# A helical minibinder at the surface of a GCN5-related N-acetyltransferase

## The starting interface

The starting design is an 89-residue minibinder with four helices, modelled against a GCN5-related N-acetyltransferase from Pseudomonadota. All structures and binding effects described here are predicted by computation, and none is measured in the laboratory.

Target sequence: MSDGGGAERSRADLEAEWLELTRGTLPGLARSRVWPVRADHCFQRILLDAVVGGVWYNAVAGRPAYRCIDGGLLARAVALGHDVVEGRADLAALNRQSLAWRRARKGSSTRAVTPDLVRSPPGRGGRV

Starting design: NPLNIEEEQASEAIQNFVESPLTEDVIEVFEDQFGEYSPAEFEYVLKEAEKIFKEKGLSKKEIKRYLRIMRILYKEGLKEHAEERAEAQ

Structure prediction before any mutation:
Amino acid sequence: MSDGGGAERSRADLEAEWLELTRGTLPGLARSRVWPVRADHCFQRILLDAVVGGVWYNAVAGRPAYRCIDGGLLARAVALGHDVVEGRADLAALNRQSLAWRRARKGSSTRAVTPDLVRSPPGRGGRV
Amino acid sequence: NPLNIEEEQASEAIQNFVESPLTEDVIEVFEDQFGEYSPAEFEYVLKEAEKIFKEKGLSKKEIKRYLRIMRILYKEGLKEHAEERAEAQ
Repeated sequence: MSDGGGAERSRADLEAEWLELTRGTLPGLARSRVWPVRADHCFQRILLDAVVGGVWYNAVAGRPAYRCIDGGLLARAVALGHDVVEGRADLAALNRQSLAWRRARKGSSTRAVTPDLVRSPPGRGGRV
Repeated sequence: NPLNIEEEQASEAIQNFVESPLTEDVIEVFEDQFGEYSPAEFEYVLKEAEKIFKEKGLSKKEIKRYLRIMRILYKEGLKEHAEERAEAQ
């Protein structure tokens, strides 16, 4: 009967808003903002990770994610994306958190690539 | 336009890079950032980085080291972004 219950939008409208936000609006703004990412899949990663509180594909079993994710989580991801548009959310902080969750999952393979970078490089030009 | 990065955006990324400690969390941020660049954009960023490193007074040896680090971060970043795209689809 009322699959959309309460003040919510239809699922199709929410999915369309998600796609426009992450594939159009945010990448478009990235051309003029000083943001750490600009690609659609990066915005999608950051926002989905934030609302699930971890690596999103551990919480969303199907693909594409926007069709398979819980509608409440998708609504929160869209709302968060609009907060990023308006400067109310710190995209850099959200990205750092997303990458932190993924670093914890990936551990050893990332270590193998970075040993030279992590070890005490002498005489960095930045006396940081 | 094959280069979708403005000079000021490149300069800010490079300034942040050279002024940051290379801890694991910071490294992943720069892998993520650099890995979005096309090969042409990344070569542009490397040229801008060399100019900025010289302006900061880095020695030739230090400049070569930083440019090598940037290339390592770029290659790992490309790999990470490709994996992320595959996961999203």

The acidic binder lies against an arginine-rich surface. Its Asn4 hydrogen bonds to target Arg31 and Arg38, while Gln9 in helix 1 bonds to the backbone of target Ala30, Arg31 and Arg33. In helix 2, Asp32 forms a salt bridge with target Arg45, and Glu36 lies along the target loop from Val37 to Ala39. Glu41 in helix 3 pairs with target Arg38, and the end of helix 4 meets target His41, Arg45 and Tyr57.

## The N-terminal loop and the flanks of the interface

Changing binder Asn4 to Trp gives a far poorer predicted binder than the starting design. The asparagine sits in the loop before helix 1, bonding to target Arg31 and, through its own backbone, to Arg38. The mutant cannot be placed reliably on the target, perhaps because a bulky indole does not fit where the small amide does.

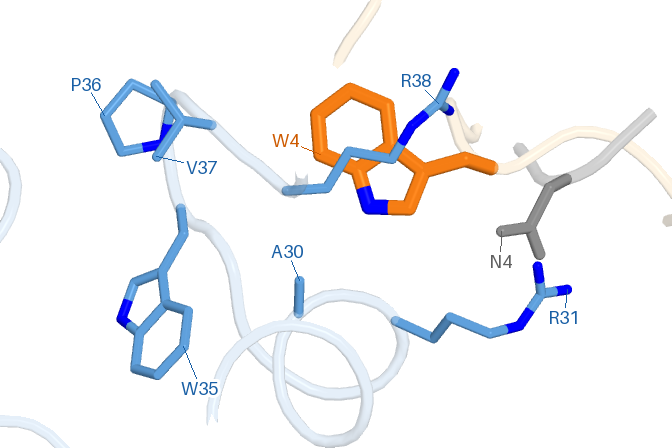
Binder Asn4 to Trp near target Arg31, Trp35 and Arg38, with the old side chain in gray, the new one in orange and target residues in blue. Only one of the repeated predictions is pictured each time, with dashes for its possible hydrogen bonds; the text counts only contacts that most of the models share.

Glu62 to Trp, in binder helix 4, is also a much poorer predicted binder than the start. Glu62 has no stable contact with the target, yet the mutant lacks a dependable docked position. The contacts do not explain this result.

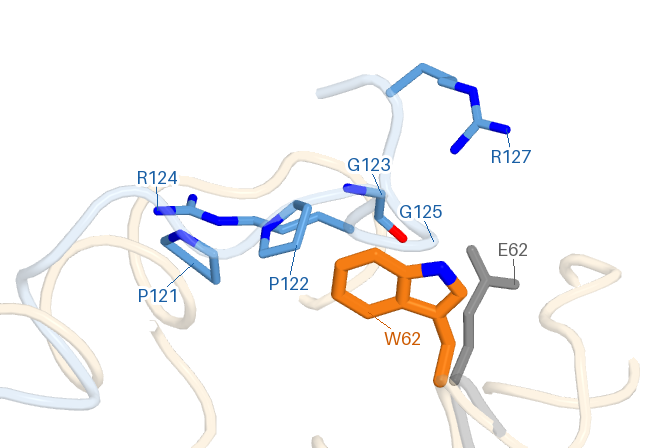
Binder Glu62 to Trp, overlaid on the earlier pose near target Pro122, Arg124 and Arg127.

With Glu28 changed to Ala in helix 2, the design is a far better predicted binder, and it becomes the best design so far. The glutamate rests against target Arg103 and forms a salt bridge with it. Alanine keeps the contact without the charge, and binder Leu22 gains a contact with target Val118. A small, helix-favoring side chain may let the surfaces settle together well enough to outweigh the lost ion pair.

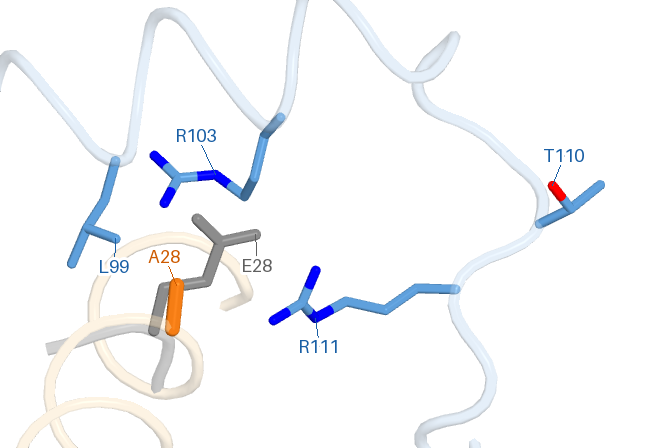
Binder Glu28 to Ala beside target Leu99, Arg103 and Arg111.

On this new background, Glu19 to Leu in binder helix 1 is a poorer predicted binder. Glu19 has no lasting partner, and the leucine only grazes target Pro122, while binder Leu22 loses touch with target Val118. The added hydrophobic surface probably finds little to bury itself against.

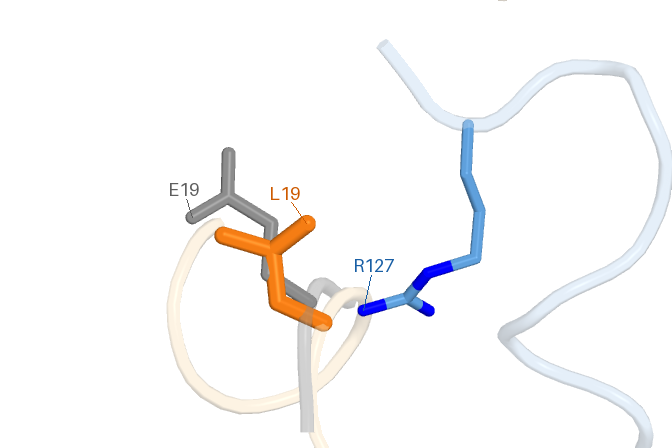
Binder Glu19 to Leu, shown with target Arg127.

## The loops and the acidic end of helix 4

Binder Glu84 to Gln yields a far poorer predicted binder than the best design so far. From helix 4, Glu84 lies against target His41 and Arg45 and forms a salt bridge with the arginine. The mutant has no well-defined placement. Since glutamine is nearly the same size, the negative charge is likely to be what matters.

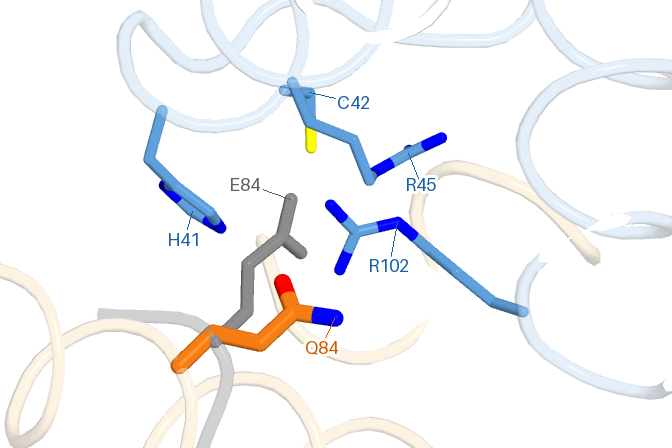
Binder Glu84 to Gln, overlaid on the earlier pose beside target His41, Arg45 and Arg102.

Replacing binder Leu22 with Glu makes a much poorer predicted binder. This leucine, in the loop between helices 1 and 2, nestles against target Leu117 and Val118, and the docking becomes uncertain after the change. A carboxylate would plausibly pay for shedding water beside these hydrocarbon side chains and receive little in return.

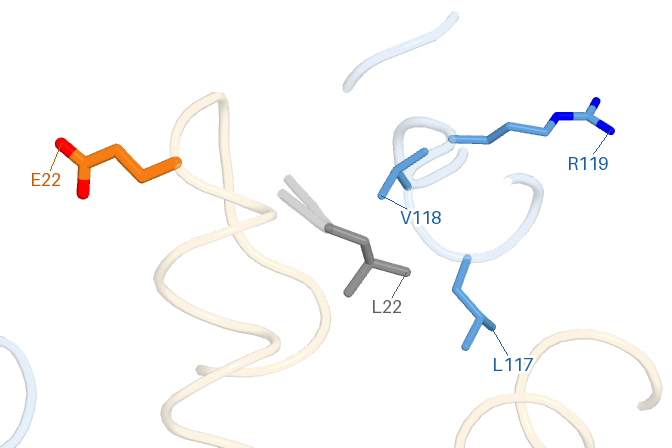
Binder Leu22 to Glu, overlaid on the earlier pose beside target Leu117, Val118 and Arg119.

The mutant with binder Asn4 changed to Gln is a poorer predicted binder. In the best design so far, the backbone of Asn4 hydrogen bonds to target Arg38. Glutamine bonds to target Arg31 instead, and the contact between binder Leu22 and target Val118 disappears. Together with the tryptophan result, this suggests that the loop prefers a short side chain, even when the amide is preserved.

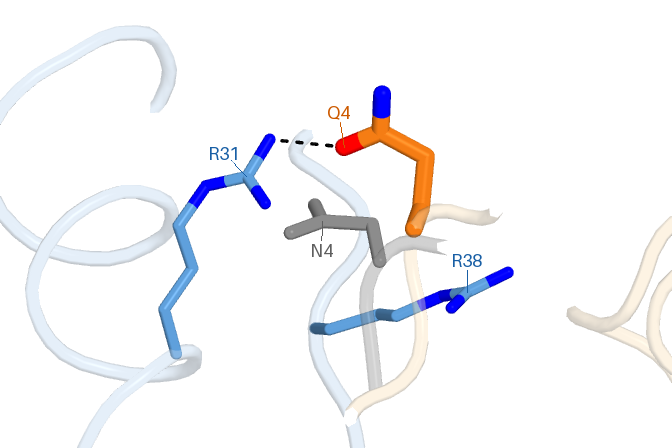
Binder Asn4 to Gln with target Arg31 and Arg38.

Near the end of binder helix 4, Glu87 to Leu produces a far poorer predicted binder. Glu87 leans on target Tyr57 and makes a hydrogen bond from its backbone to target Arg63. With leucine, no reliable arrangement of the complex emerges. Leucine could in principle cover the tyrosine, so the loss may reflect the value of an acid among the nearby arginines.

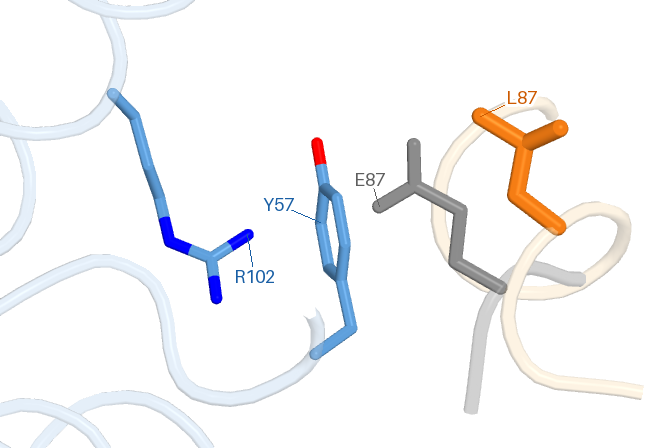
Binder Glu87 to Leu, overlaid on the earlier pose with target Tyr57 and Arg102.

## The target loop around Val34 and Pro36

Glu12 to Val, in binder helix 1, is a better predicted binder, and Val12 joins Ala28 in the best design so far. Both side chains touch target Val34, but valine presumably offers it a more suitable, nonpolar partner. The binder shifts and its Leu22 parts from target Val118, so that particular contact appears dispensable.

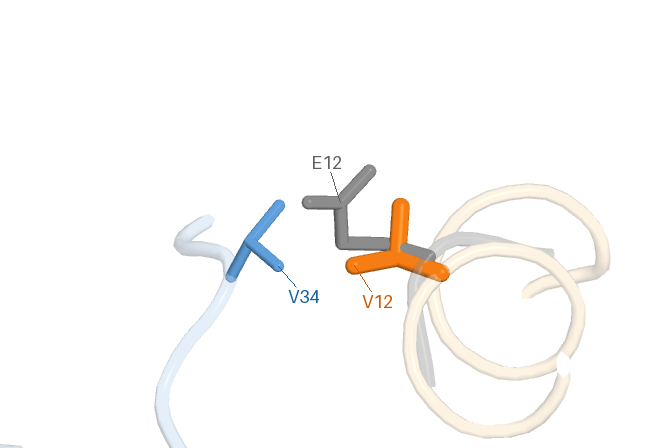
Binder Glu12 to Val beside target Val34.

Changing Gln33 to Tyr in binder helix 2 leaves a far poorer predicted binder. Tyrosine lies against target Pro36 just as glutamine does, but the binder moves. Its Glu36 gains a salt bridge with target Arg38, while the bond from the Glu36 backbone and the salt bridge from binder Glu41 to that arginine both break. Binder Asn4 also loses its hydrogen bond to target Arg31. The ring seems to be accommodated at the expense of the surrounding polar network.

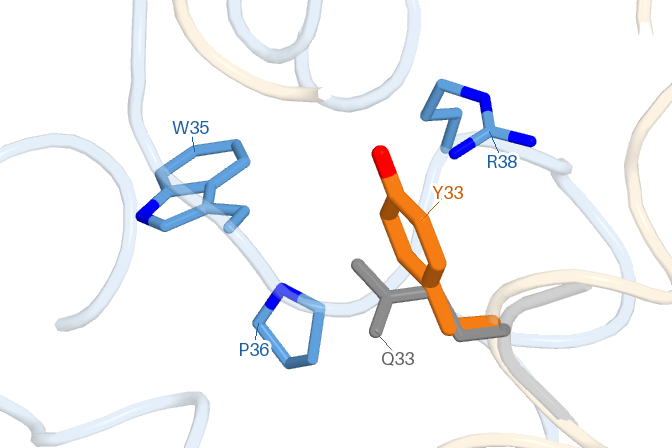
Binder Gln33 to Tyr near target Trp35, Pro36 and Arg38.

## The tip of helix 4 and the side of helix 2

When Ala88, at the tip of binder helix 4, is changed to Leu, the result is a far poorer predicted binder. Alanine only brushes target Trp56 and Arg63, whereas leucine reaches His41, Gln44, Arg45 and Trp56. In the shifted complex, binder Glu84 gains bonds to target Trp56 and Arg102, and binder Glu87 also meets Trp56. However, binder Gln9 loses its hydrogen bonds to the backbone of target Ala30, Arg31 and Arg33, which may cost more than the local gains repay.

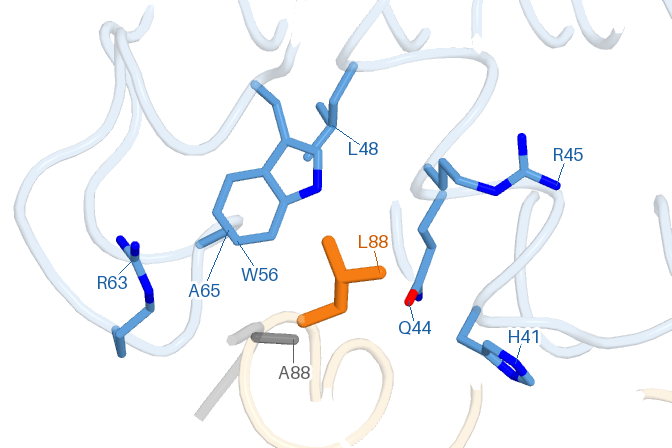
Binder Ala88 to Leu among target His41, Gln44, Arg45 and Trp56.

Glu31 to Leu, in binder helix 2, is likewise a much poorer predicted binder than the best design so far. The glutamate forms a salt bridge with target Arg111, and the leucine finds no steady partner. As the binder shifts, its Gln9 loses the bond to the target Arg31 backbone, its Glu80 the bridge to target Lys106, and its Glu84 the close fit against target Arg45. The damage probably reflects this wider rearrangement.

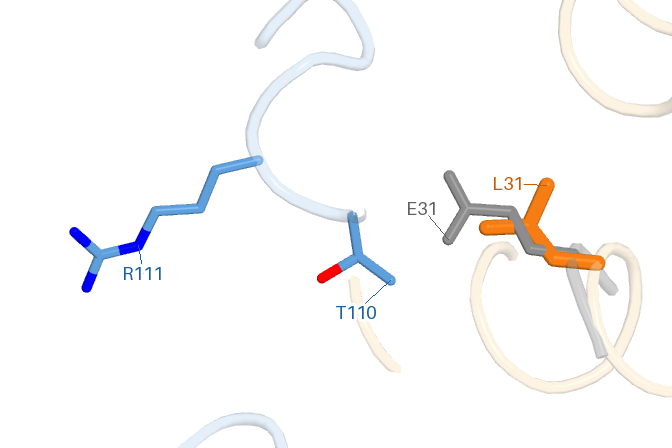
Binder Glu31 to Leu near target Thr110 and Arg111.

Binder Ala88 to Phe gives a better predicted binder, and the change is carried forward with Val12 and Ala28. Where alanine scarcely reaches the target, phenylalanine sits against its His41, Gln44, Leu48 and Trp56. The binder shifts and its Glu31 gives up the salt bridge to target Arg111, but Gln9 keeps its bonds. The contrast with leucine suggests that shape matters: a flat ring may fill this site without pulling helix 1 from its contacts.

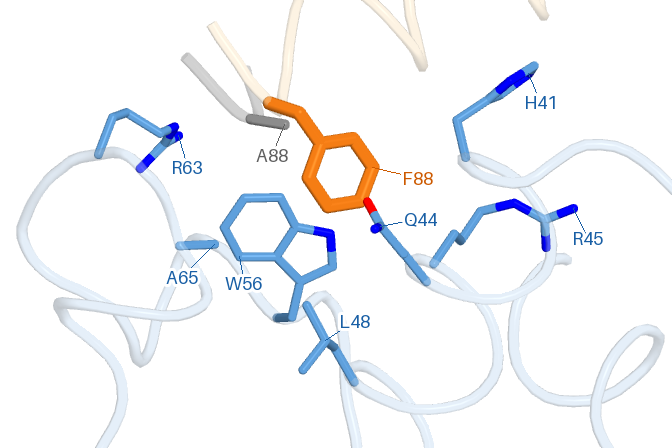
Binder Ala88 to Phe among target His41, Gln44, Leu48 and Trp56.

## The ends of helix 2 and the target's tail

Early in binder helix 2, Asp25 to His is a far poorer predicted binder than the best design so far. Aspartate makes only glancing contact with target Arg103, yet the mutant cannot be docked with any certainty. A loss of charge attraction is possible, but so slight a contact does not explain the size of the effect.

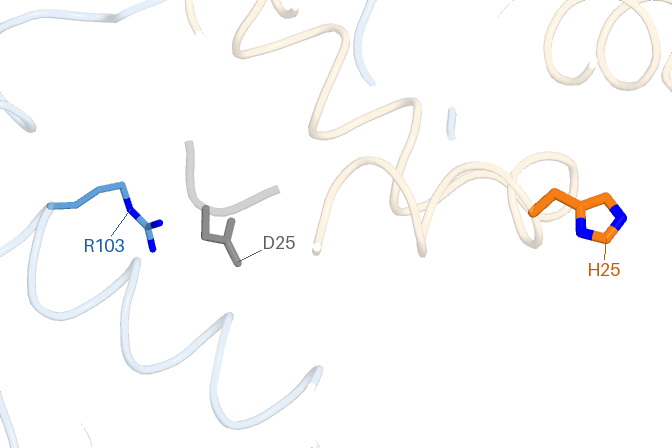
Binder Asp25 to His, overlaid on the earlier pose beside target Arg103.

The neighboring change, Glu24 to Ala, also makes a much poorer predicted binder. At this stage the glutamate merely skims target Arg103 and Ser109, and alanine sits more firmly against Arg103. The binder moves, bringing its Glu8 onto target Val34 and its Tyr37 onto target Arg38. Meanwhile, binder Asn4 loses its bonds to target Arg31 and Arg38, and binder Gln9 its bond to the Arg31 backbone. Added packing again seems a poor exchange for these hydrogen bonds.

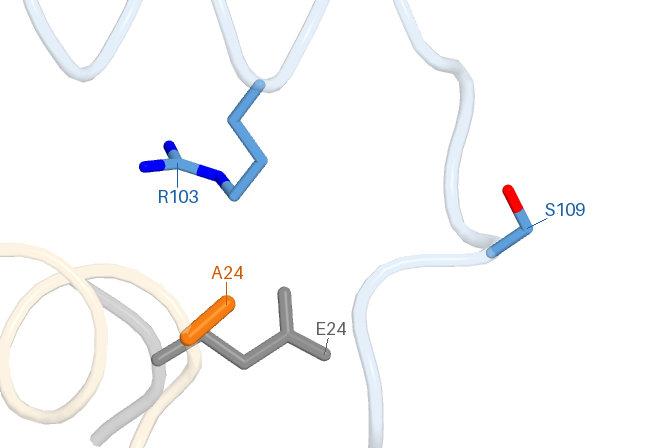
Binder Glu24 to Ala with target Arg103 and Ser109.

Glu36 to Ser, at the other end of binder helix 2, leaves predicted binding about the same and is not kept. Glutamate touches target Val37, Arg38, Ala39 and Cys42 and bonds to the backbone of Arg38 and Ala39. Serine, in a shifted complex, retains only the hydrogen bond from its own backbone to Arg38. The long side chain apparently contributes less than its contacts imply.

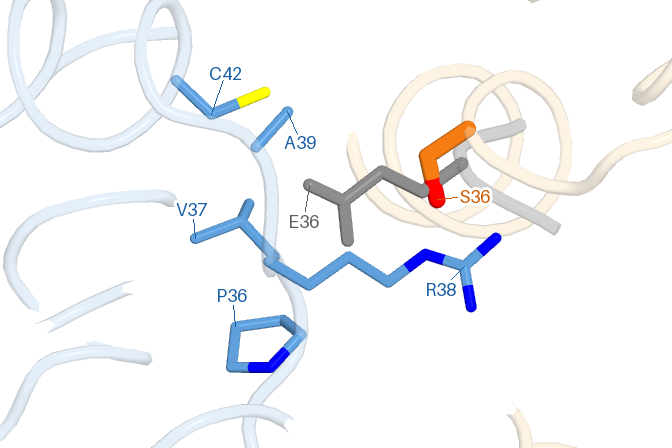
Binder Glu36 to Ser beside target Val37, Arg38, Ala39 and Cys42.

With Tyr66 changed to Val in helix 4, the design is neither a better nor a poorer predicted binder, and tyrosine stays. Tyr66 has no persistent target contact in the best design so far, and valine only brushes target Leu117 as the binder shifts. The position seems peripheral.

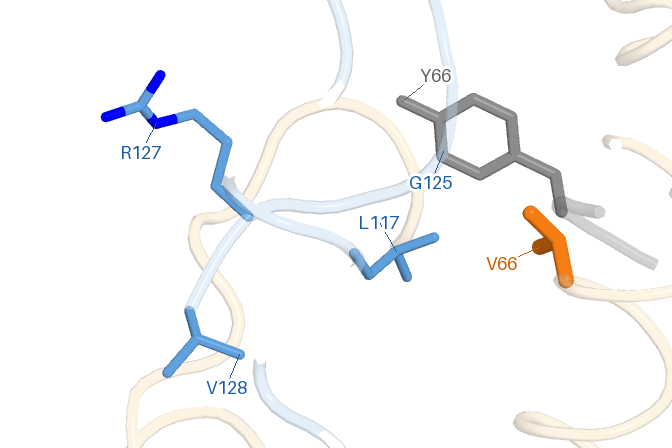
Binder Tyr66 to Val with target Leu117, Arg127 and Val128.

## The interface as a whole

The best design overall combines Glu12 to Val, Glu28 to Ala and Ala88 to Phe. It is a far better predicted binder than the start, and its interface is modelled with confidence.

Final design: NPLNIEEEQASVAIQNFVESPLTEDVIAVFEDQFGEYSPAEFEYVLKEAEKIFKEKGLSKKEIKRYLRIMRILYKEGLKEHAEERAEFQ

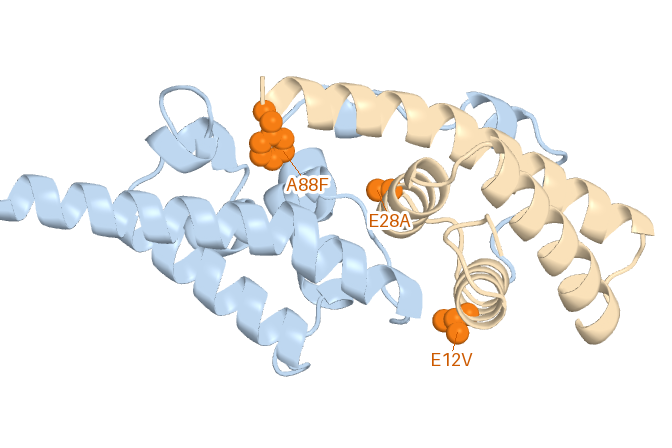
The whole final complex, with the target in pale blue, the binder in pale orange and the side chains that differ from the start as orange spheres.

Against this target, the predictions favor nonpolar side chains of particular shapes: valine at binder position 12 against target Val34, alanine at 28 against target Leu99 and Arg103, and phenylalanine at 88 against target His41, Gln44, Leu48 and Trp56. These accompany a polar framework. A short amide at binder position 4 and the hydrogen bonds of Gln9 hold the target region around Arg31, while acids at binder positions 84 and 87 meet target Arg45 and Arg102. Binder Asp32 and Glu41 also form salt bridges, although no mutant tests them directly.

The predictions disfavor larger side chains at binder positions 4 and 33, an acid in place of Leu22, and leucine at 88. They also favor keeping the acids at binder positions 19, 24, 25, 31 and 62 over the replacements tried, whereas 36 tolerates serine and 66 tolerates valine. Added packing is favored where the hydrogen bonds from the binder's N-terminal loop and first helix survive it.